Changes to an antibody Fv against a glutaredoxin domain-containing protein

The target, a glutaredoxin domain-containing protein: MVEIIMFTGDTCGKCKGAKFNLGNLPPEAKEKLNLIERNVDQDPMAKRILTEKMGLNTLPTFVIDGNYDKPLIGFEENMGKIMEVLGL
The starting binder, an antibody Fv whose heavy and light chains are each numbered straight through from their first residue: VH: QVHLVQSGSELKKPGASVKVSCKASGYTFTSSPIKWVRQAPGQGLEWMGWISRYSGKPAYAQGFTGRFVFSLDTSVDTAFLEISSLKTEDTGIYYCATDEKEYDSSGYYNSLPPSVWGRGTLVTVSS VL: QSVLTQPPSASGTPGQSVNISCSGSSSNIFIRFVYWYQQLPGTAPKLLIYRDNKRPSGVPDRFSGSKSDTSASLAISGLRSEDEADYYCATYDPSLSGVLFGGGTKLTVL

Co-folded model of the target and the binder:
């Protein structure tokens, strides 16, 4: 099982596109995926994690398996890596 | 709604084997694996691991990589836990669990830790 | 090793409020969602709180969750005798490929 934390925001159009693509993954890939959305506009802890722990302000940003030292900034930029981790 | 129906209680002697079943039934669309949790008498919940419903590949928590075997029969949507060479310390309640999906516009939501639990199977190992 | 520490017991009287603590670290509590399970005597665990502070359908609003950087709390207001149960906090822990449970808290309603 792969944990992917996706940091999002209320007005993030690219976040909506990322959620749509991840929601349309094949069932076998979705079974491996523990997708956790953290909306920085609705969750002050998520905002603190993104800005204080990671030093970022870009959305969407992804963290795979708790590796906060190597965030993936942007969905389109990292779609290949995300799919590779899910065995696609 | 997903329902997990577990097999009945078992009374075993040390050195025997046991096979607990967990049948998923009811209306469901789920991508979540079948998860196994142990509870020894008077003790807390202990994660054992999980099995993929699509590949049948198990993953075991540390301490459960030996005598514990997860398996799946996809033709009847049933997961199994087999414990070999039973010891008295294997006495406890064995739960299967999974996630219930909440659908949004994308048709996907994965909730962990598990939201749907079987009633548990009591395994008693005594000489 | 990651550990979630709960008091072994808690108590209250009907109509009062109690809090059940779940102590961890910034590596589990701060960055991960906390879940709470209720286990009534002789029954399977029931998901009570998910994603820190959200209630599944059918869970009364007198149950609430909160957290800080290193600890989480389950608050139960308007205690009832039916709330007498074991309560477990939990997080998903990828290093375990699964769930890290707290040790559990037995709540007695006097």
């Amino acid at each position: 099982m792969v944990e992917i934390i996706m940091f999002t925001g209320d007005t993030c159009g690219k976040c909506k596109g990322a959620k749509f693509n991840l929601g349309n993954l094949p069932p076998e890939a979705k079974e491996k995926l523990n997708l956790i959305e953290r909306n920085v506009d609705q969750d002050p802890m998520a905002k603190r994690i993104l800005t204080e722990k990671m030093g970022l302000n870009t959305l969407p940003t992804f963290v795979i398996d708790g590796n906060y030292d190597k965030p993936l900034i942007g969905f389109e930029e990292n779609m290949g890596k995300i799919m590779e981790v899910l065995g696609l | 709604q997903v329902h997990l129906v577990q097999s009945g209680s078992e009374l075993k002697k040390p050195g025997a084997s046991v096979k607990v079943s967990c049948k998923a039934s009811g209306y469901t669309f789920t991508s979540s694996p079948i998860k196994w949790v142990r509870q020894a008498p008077g003790q807390g919940l202990e994660w054992m691991g999980w099995i993929s419903r699509y590949s049948g590949k198990p993953a075991y928590a540390q301490g459960f990589t030996g005598r514990f075997v997860f398996s799946l029969d996809t033709s009847v949507d049933t997961a199994f836990l087999e414990i070999s060479s039973l010891k008295t310390e294997d006495t406890g309640i064995y739960y299967c669990a999974t996630d219930e999906k909440e659908y949004d516009s994308s048709g996907y939501y994965n909730s962990l830790p598990p939201s749907v639990w079987g009633r548990g199977t009591l395994v008693t190992v005594s000489s | 090793q990651s550990v979630l520490t709960q008091p072994p017991s808690a108590s209250g009287t009907p109509g009062q409020s109690v809090n059940i603590s779940c102590s961890g670290s910034s590596s589990n509590i701060f960055i991960r969602f906390v879940y709470w399970y209720q286990q009534l005597p002789g029954t399977a665990p029931k998901l009570l709180i998910y994603r820190d502070n959200k209630r599944p359908s059918g869970v009364p609003d007198r149950f609430s969750g909160s957290k800080s950087d290193t600890s989480a709390s389950l608050a139960i207001s308007g205690l009832r005798s039916e709330d007498e149960a074991d309560y477990y906090c939990a997080t998903y822990d990828p290093s375990l490929s699964g769930v890290l449970f707290g040790g559990g808290t037995k709540l007695t309603v006097l």
Every structure here is computed, and binding is called better or worse from how the modelled interfaces score; nothing has been measured.

1. If heavy Tyr108Phe + heavy Tyr109Phe were made in CDR-H3, would binding to the target suffer? No, predicted binding would improve, and by a wide margin. In the starting binder, Tyr108 packs against the target's Gly23 and Lys30 and its side chain hydrogen-bonds to the backbone of Lys30 and Leu33, while Tyr109 has no steady contact. In the variant, Phe108 packs against Met6, Lys19, Leu22, Leu35 and Glu37, and Phe109 against Lys30, Leu33 and Leu35. Losing two polar hydroxyls probably suits this largely greasy patch, though the mutations come as a pair and neither can be credited alone. This variant becomes the reference.

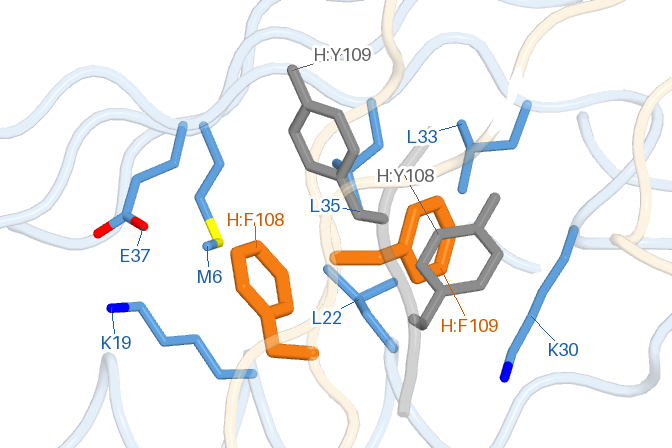
Heavy Tyr108Phe + heavy Tyr109Phe, old side chains gray and new ones orange, with the old binder laid onto the new pose and the target's Met6, Lys19, Leu22, Lys30, Leu33, Leu35 and Glu37 in blue. Dashes in these pictures mark polar contacts in a single prediction; the text counts only contacts that most of the models share.

2. Is the heavy Ser111Thr + light Ile31Leu + light Phe33Val + light Pro94Gly variant, with changes in CDR-H3, CDR-L1 (two) and CDR-L3, going to bind the target worse? No, better, according to the prediction. Thr111 keeps Ser111's hydrogen bonds to the target's Leu33 and Leu35 and its packing on Asn34. Light Leu31 still packs on Tyr68 and now reaches Ile49 and Lys53 too. Val33 holds on to Ile36 but lets go of Arg38, and Gly94 gives up Pro94's contact with Asp65. Elsewhere, light Asp52 gains a salt bridge with Arg38, while light Arg32 loses one with Glu3. The wider nonpolar contact of Leu31 may help, but four mutations arrive together and none can be singled out. This variant is the new reference.

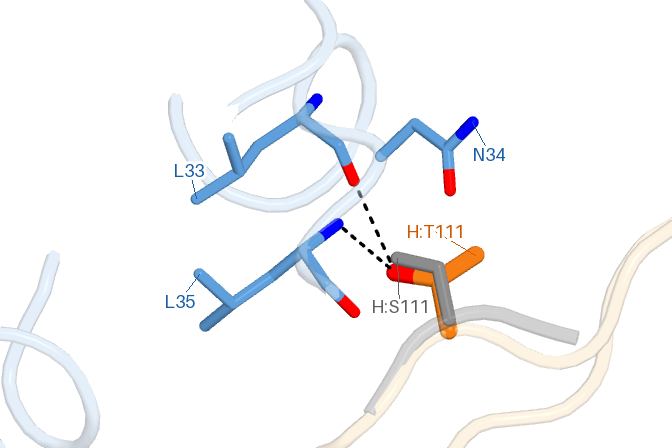
Heavy Ser111Thr beside the target's Leu33, Asn34 and Leu35.

3. I'd be much obliged if you could tell me whether heavy Ser52Asp + heavy Phe109Met, in CDR-H2 and CDR-H3, improves the affinity of this binder for the target. No, predicted affinity drops sharply. In the reference, Ser52 hydrogen-bonds to the target's Glu31; Asp52 sets a second negative charge close to it. Met109 still packs on Lys30 but loses Leu35, and neighboring Phe108 loses Leu22. Repulsion between the two acids is a likely cause, though Met109's share can't be separated from it. The reference stays as it is.

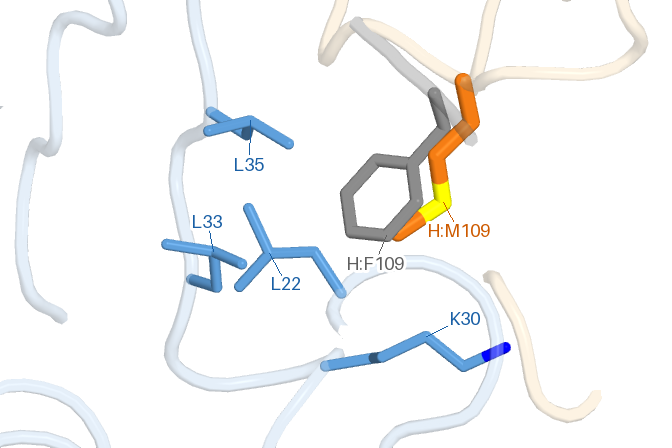
Heavy Phe109Met near the target's Leu22, Lys30, Leu33 and Leu35.

4. Sorry for my English, but I want to ask: after the heavy Asn110Ser + heavy Thr111Ser mutations in CDR-H3, is the predicted binding to the target going down? Yes, it goes down, clearly but not drastically. The side chain of Asn110 hydrogen-bonds to the backbone of the target's Glu37, whereas Ser110 only grazes Leu35 and Glu37. Ser111 keeps every contact listed for Thr111. Light Arg51 also loses its hydrogen bond to the backbone of Glu37. Serine's shorter side chain at 110 may simply fall short. The variant is set aside.

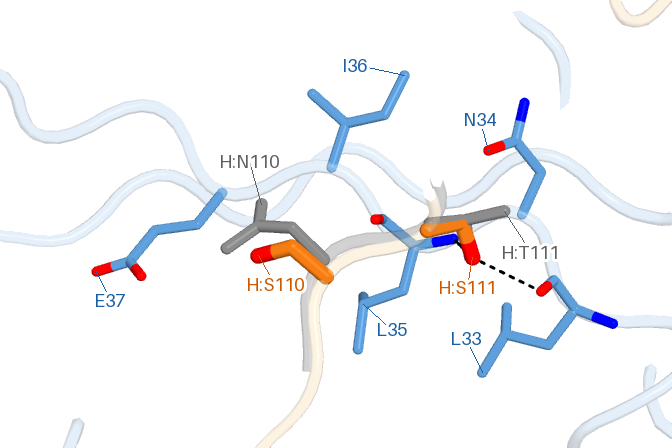
Heavy Asn110Ser + heavy Thr111Ser with the target's Leu33, Asn34, Leu35, Ile36 and Glu37.

5. If heavy Lys35Gln + heavy Phe109Leu + light Tyr92Val were made, in CDR-H1, CDR-H3 and CDR-L3, would binding to the target suffer? Yes, predicted binding would suffer badly. Residue 35 touches the target's Met1 only lightly either way. Leu109 has no steady contact, where Phe109 packs on Lys30 and Leu35. Val92 keeps Glu3 but loses Tyr92's packing on Met1 and its side-chain hydrogen bond to the Met1 backbone. The likely reason is that two aromatic side chains give way to smaller ones that cover less of the target. The reference doesn't change.

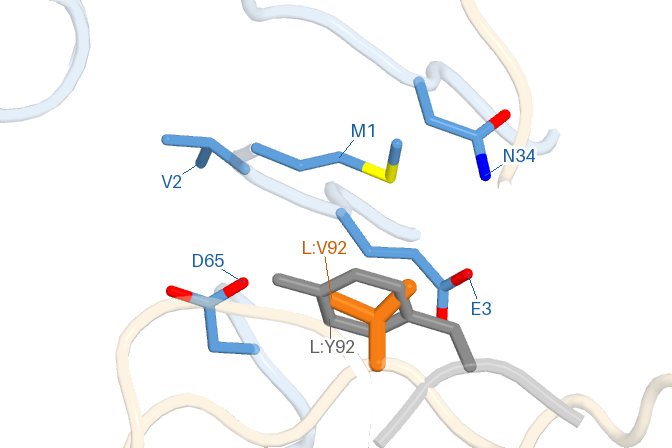
Light Tyr92Val near the target's Met1, Val2, Glu3, Asn34 and Asp65.

6. Is the heavy Ser31Ala + light Val33Asn + light Tyr92Glu variant, altered in CDR-H1, CDR-L1 and CDR-L3, going to bind the target worse? Yes, worse, the prediction says. Heavy residue 31 makes only light contact before and after. Asn33 merely skims Ile36 and Arg38, where Val33 packs on Ile36. Glu92 picks up packing on Ile36, but it loses Tyr92's contacts with Met1 and sits close to the target's Glu3. That pairing of like charges, along with a polar side chain replacing a greasy one at 33, probably accounts for the loss. The reference is kept.

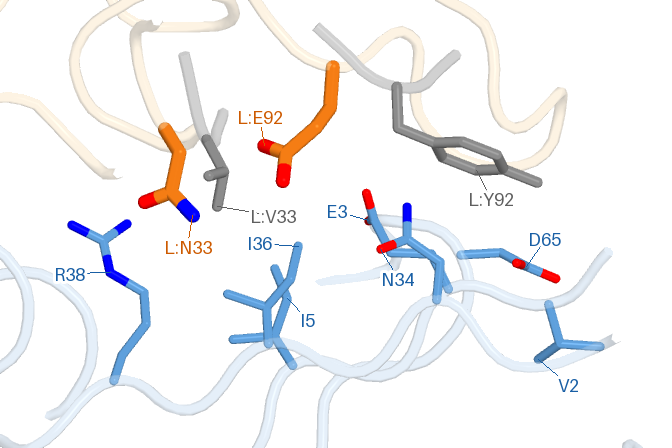
Light Val33Asn + light Tyr92Glu with the target's Val2, Glu3, Ile5, Asn34, Ile36, Arg38 and Asp65.

7. I'd be much obliged if you could tell me whether heavy Arg53His + heavy Gly107Tyr + light Leu31Glu, in CDR-H2, CDR-H3 and CDR-L1, improves the affinity of this binder for the target. No, predicted affinity drops a great deal, and the whole binder shifts on the target. His53 has no steady contact, where the backbone of Arg53 hydrogen-bonds to the target's Glu31. Tyr107 finds Asn24. The light chain's new Glu31 leaves Ile49, Lys53 and Tyr68 behind and only skims Pro27. A charged side chain in place of greasy leucine is a plausible part of the trouble, but the shift blurs any finer account. The reference remains.

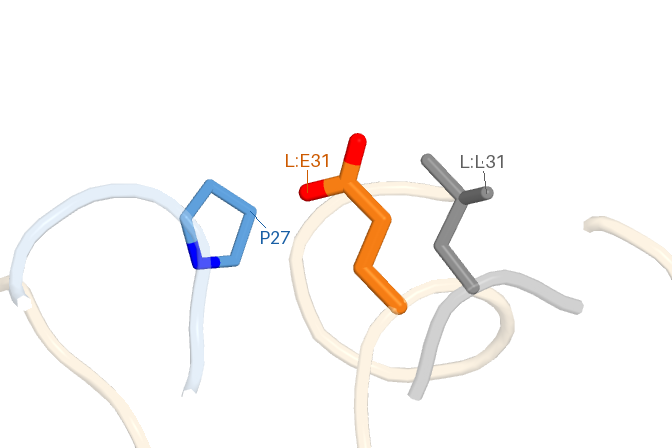
Light Leu31Glu, with the old binder laid onto the new pose and the target's Pro27 drawn.

8. Sorry for my English, but I want to ask: after the heavy Tyr54Asn + heavy Phe108Leu + light Val33Ala mutations, in CDR-H2, CDR-H3 and CDR-L1, is the predicted binding to the target going down? Yes, it goes a long way down. Asn54 loses Tyr54's packing on Pro27 but keeps Glu28 and Glu31, and adds a side-chain hydrogen bond to Glu31. Leu108 touches the same five target residues as Phe108. Ala33 only grazes Ile36. All three new side chains are smaller, so the fit may be looser, but the contacts alone don't explain so large a loss. The reference holds.

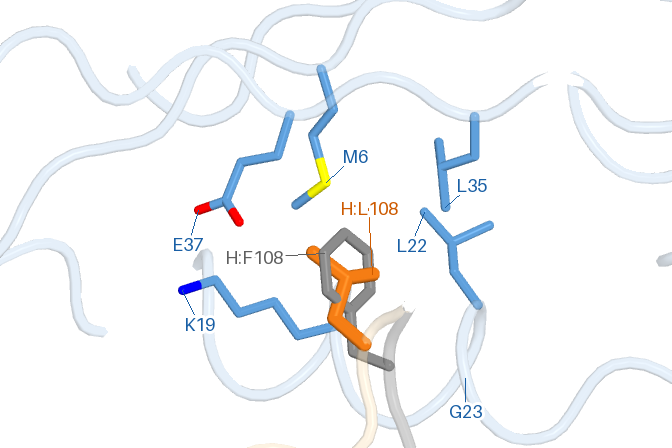
Heavy Phe108Leu among the target's Met6, Lys19, Leu22, Gly23, Leu35 and Glu37.

9. If heavy Phe109Tyr + heavy Asn110Gln + heavy Thr111Ser + light Leu31Ile were made, three in CDR-H3 and one in CDR-L1, would binding to the target suffer? Yes, predicted binding would suffer heavily. Yet Tyr109 keeps Lys30 and Leu35 and adds Gly23, Gln110 keeps the hydrogen bond to the Glu37 backbone and packs on Glu37 as well, and Ser111 keeps all of Thr111's contacts. Ile31 loses only Lys53. Elsewhere, heavy Phe108 lets go of Leu22. These contacts hardly account for the size of the drop; putting a polar hydroxyl back at 109 may be part of it. The reference is unchanged.

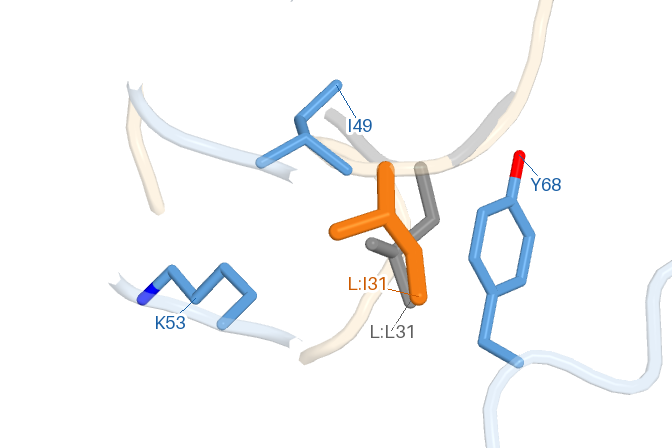
Light Leu31Ile with the target's Ile49, Lys53 and Tyr68.

10. Is the heavy Arg53Thr + heavy Pro114Leu + light Ser97Lys variant, with changes in CDR-H2, CDR-H3 and CDR-L3, going to bind the target worse? No, better, by prediction. Thr53 keeps the backbone hydrogen bond to the target's Glu31, and residue 114 has no steady contact before or after. Lys97 gives up Ser97's hydrogen bond to the Met1 backbone and forms a salt bridge with Asp65. Light Val33 also gains packing on Ile5, while heavy Tyr54 loses Pro27. The new pairing of opposite charges is a reasonable explanation, though no single mutation is isolated. This variant takes over as the reference.

11. I'd be much obliged if you could tell me whether heavy Phe108Val + light Tyr92Trp + light Gly94Arg, one in CDR-H3 and two in CDR-L3, improves the affinity of this binder for the target. No, predicted affinity drops. Val108 packs on Lys19 alone, losing Met6, Leu22, Leu35 and Glu37. Trp92 still packs on Glu3 and Asp65 but lacks Tyr92's hydrogen bonds to Asp65 and to the Met1 backbone. Arg94 gains a hydrogen bond to the Asp65 backbone, while Lys97 loses its salt bridge with Asp65. Valine is probably too small to cover the patch that phenylalanine covers. The reference stands.

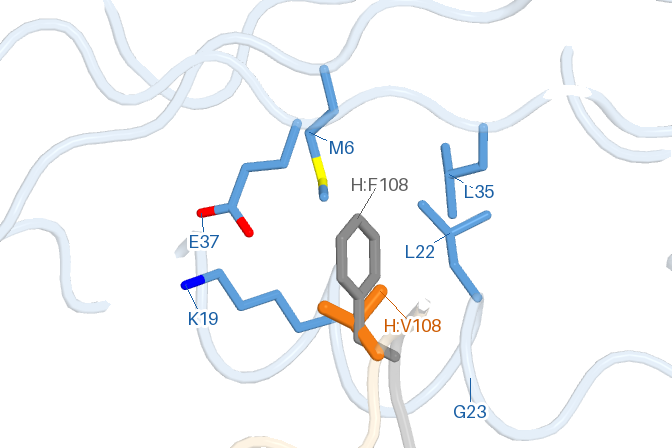
Heavy Phe108Val near the target's Met6, Lys19, Leu22, Gly23, Leu35 and Glu37.

12. Sorry for my English, but I want to ask: after the heavy Thr111Ile + light Tyr92Ser mutations, in CDR-H3 and CDR-L3, is the predicted binding to the target going down? Yes, it goes down. Ile111 still packs on Asn34 but loses the hydrogen bonds to Leu33 and Leu35. Ser92 swaps Tyr92's packing on Glu3 and Asp65, and its hydrogen bonds to Asp65 and the Met1 backbone, for one hydrogen bond to Glu3. Isoleucine's side chain can't hydrogen-bond at all, which probably contributes. The reference is retained.

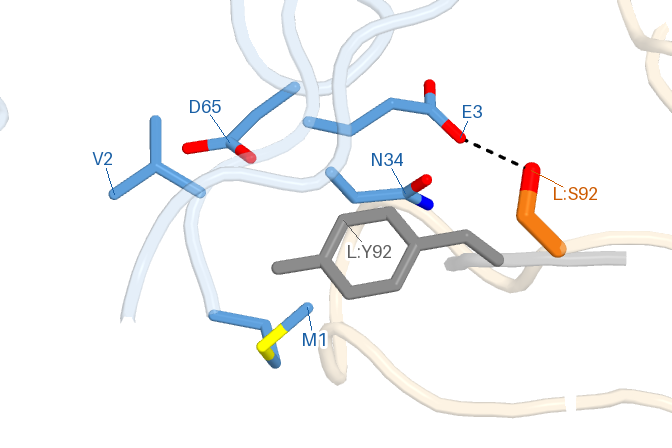
Light Tyr92Ser with the target's Met1, Val2, Glu3, Asn34 and Asp65.

13. If heavy Ser106Tyr + heavy Asn110Gln were made in CDR-H3, would binding to the target suffer? Yes, predicted binding would suffer. Ser106 only brushes Lys19 and Phe20, and Tyr106 has no steady contact. Gln110 keeps Asn110's hydrogen bond to the Glu37 backbone and adds packing on Glu37. Away from the mutations, light Tyr92 loses its hydrogen bond to the Met1 backbone. The contacts leave most of this result unexplained. The reference carries on.

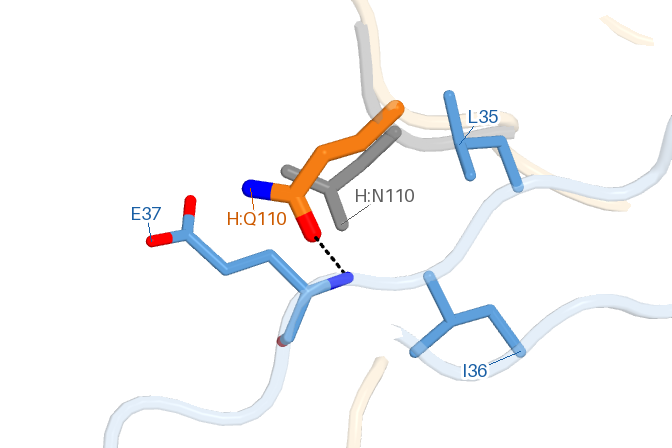
Heavy Asn110Gln beside the target's Leu35, Ile36 and Glu37.

14. Is the heavy Lys35His + heavy Phe108Asp + light Leu31Phe + light Tyr92Arg variant, with one change each in CDR-H1, CDR-H3, CDR-L1 and CDR-L3, going to bind the target worse? Yes, far worse, by prediction. His35 loses Lys35's packing on Met1. Asp108 forms a salt bridge with Lys19 but loses Met6, Leu22 and Leu35 and sits near the like-charged Glu37. Phe31 keeps all of Leu31's contacts, while Arg92 only grazes Met1, Glu3 and Asn34. A charged side chain on the greasy patch under 108 is a likely culprit. The reference stays put.

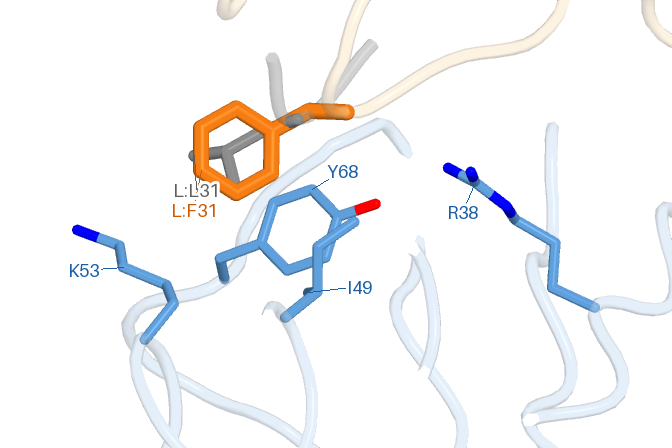
Light Leu31Phe with the target's Arg38, Ile49, Lys53 and Tyr68.

15. I'd be much obliged if you could tell me whether heavy Ser32Tyr + heavy Ser52Lys + heavy Phe109Glu + light Leu31Lys, spread over CDR-H1, CDR-H2, CDR-H3 and CDR-L1, improves the affinity of this binder for the target. No, predicted affinity drops severely. Tyr32 touches the target's Glu31 as lightly as Ser32 does, and Lys52 packs on Glu31 in place of Ser52's hydrogen bond. Glu109 gains a salt bridge with Lys30 but loses Leu33 and Leu35. The light chain's Lys31 keeps Tyr68 but loses Ile49 and Lys53. Charge probably can't repay the greasy packing lost at 109 and 31. The reference is not replaced.

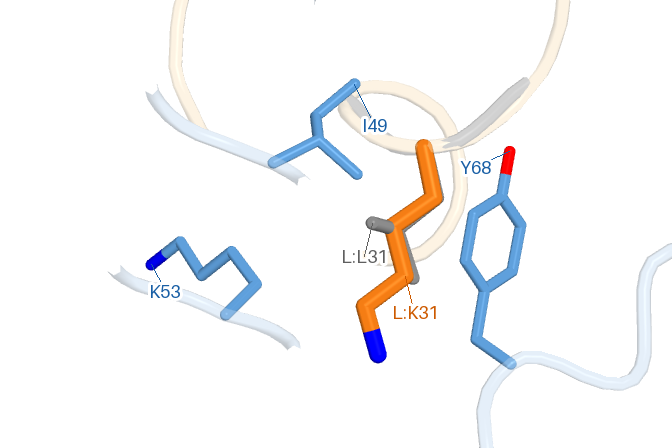
Light Leu31Lys near the target's Ile49, Lys53 and Tyr68.

16. Sorry for my English, but I want to ask: after the heavy Thr53Asp + heavy Phe108Leu + light Phe30Tyr + light Tyr92Ala mutations, in CDR-H2, CDR-H3, CDR-L1 and CDR-L3, is the predicted binding to the target going down? Yes, it falls steeply. Asp53 keeps the backbone hydrogen bond but brings a like charge close to Glu31. Leu108 again matches Phe108's contacts. Tyr30 keeps Met45 and Ile49 and adds packing and a hydrogen bond to Arg48. Ala92 only skims Glu3 and Asn34, and light Lys97 loses its salt bridge with Asp65. Alanine is probably too small to replace what Tyr92 does, though its share is not isolated. The reference is left alone.

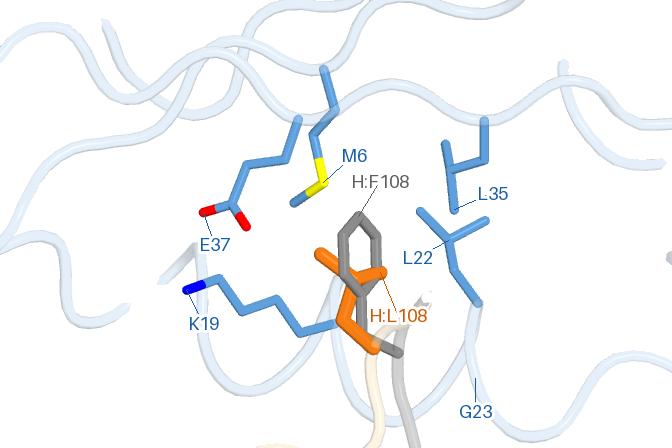
Heavy Phe108Leu, here from the variant with Thr53Asp, with the target's Met6, Lys19, Leu22, Gly23, Leu35 and Glu37.

17. If heavy Thr111Gln + light Arg51Asn were made, in CDR-H3 and CDR-L2, would binding to the target suffer? Yes, predicted binding would suffer. Gln111 only grazes Leu33, Asn34 and Leu35, losing Thr111's hydrogen bonds and packing. Asn51 barely reaches Ile36, where Arg51 packs on it and hydrogen-bonds to the Glu37 backbone. Light Arg32 does gain a salt bridge with Glu3. Asparagine is much shorter than arginine, which probably explains the contacts lost at 51. The reference persists.

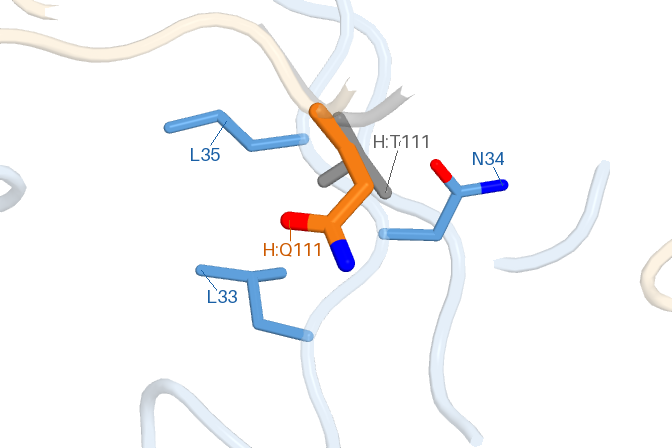
Heavy Thr111Gln beside the target's Leu33, Asn34 and Leu35.

18. Is the heavy Phe108Met + heavy Phe109Leu + light Phe30Trp + light Gly94Phe variant, altered twice in CDR-H3 and once each in CDR-L1 and CDR-L3, going to bind the target worse? Yes, much worse, by prediction. Met108 loses Leu22 but keeps its other contacts. Leu109 keeps Lys30 and gains Gly23 but loses Leu33 and Leu35. Trp30 adds Arg48 and new hydrogen bonds, and Phe94 packs on Asp65 and Gly66, yet heavy Asn110 loses its hydrogen bond to Glu37 and Thr111 loses contacts with Leu33 and Asn34. Giving up both heavy-chain aromatics probably outweighs the gains. The reference is still the variant from question 10.

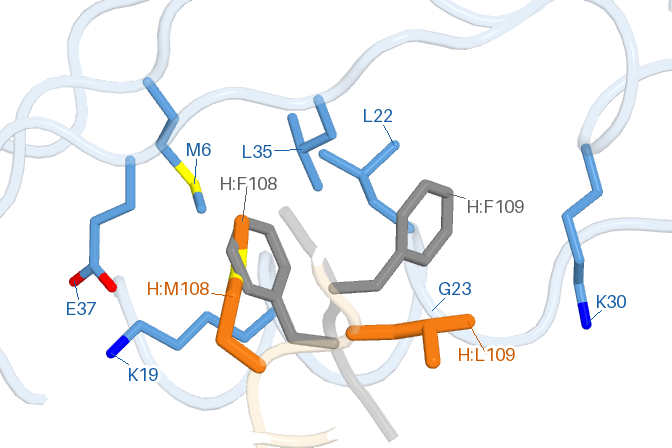
Heavy Phe108Met + heavy Phe109Leu with the target's Met6, Lys19, Leu22, Gly23, Lys30, Leu35 and Glu37.

That reference, with heavy Thr53 and Leu114 and light Lys97 added to the earlier gains, is the best design overall, predicted to bind far better than the starting binder: VH: QVHLVQSGSELKKPGASVKVSCKASGYTFTSSPIKWVRQAPGQGLEWMGWISTYSGKPAYAQGFTGRFVFSLDTSVDTAFLEISSLKTEDTGIYYCATDEKEYDSSGFFNTLPLSVWGRGTLVTVSS VL: QSVLTQPPSASGTPGQSVNISCSGSSSNIFLRVVYWYQQLPGTAPKLLIYRDNKRPSGVPDRFSGSKSDTSASLAISGLRSEDEADYYCATYDGSLKGVLFGGGTKLTVL

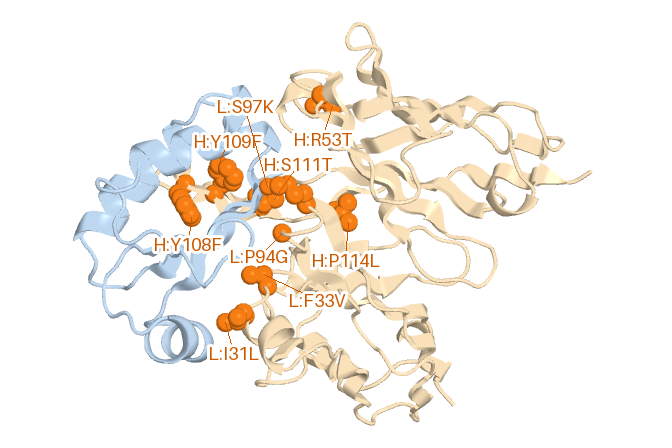
The whole final complex, target pale blue and binder pale orange, with the side chains that differ from the start as orange spheres.

What does this target want from a binder? The predictions favor phenylalanine at heavy 108 and 109, set against the greasy patch around Met6, Leu22, Leu33 and Leu35. Every variant that replaces either one is predicted to lose, whether with another greasy side chain, a charged one or, at 109, tyrosine. Beside them, Asn110 and Thr111 are favored for hydrogen bonds along the strand from Leu33 to Glu37. Serine at 111 keeps the same contacts yet appears only in losing variants, so that preference is not fully explained.

On the light chain, the predictions favor leucine at 31, against Ile49, Lys53 and Tyr68, and a modest greasy side chain, valine, at 33. Tyrosine suits 92, where it both packs and hydrogen-bonds; all six replacements tried there sit in losing variants. Arg51 is worth keeping for Ile36 and Glu37. Lys97 and Asp52 offer charges opposite to the target's Asp65 and Arg38.

What to avoid, on these predictions, is negative charge near the target's Glu31 (heavy 52 and 53) or Glu3 (light 92), and charged side chains at heavy 108 and 109 or light 31. A new contact is no guarantee either, since several losing variants gain some. Because every variant combines mutations, each of these preferences is an inference about a position, not an isolated effect.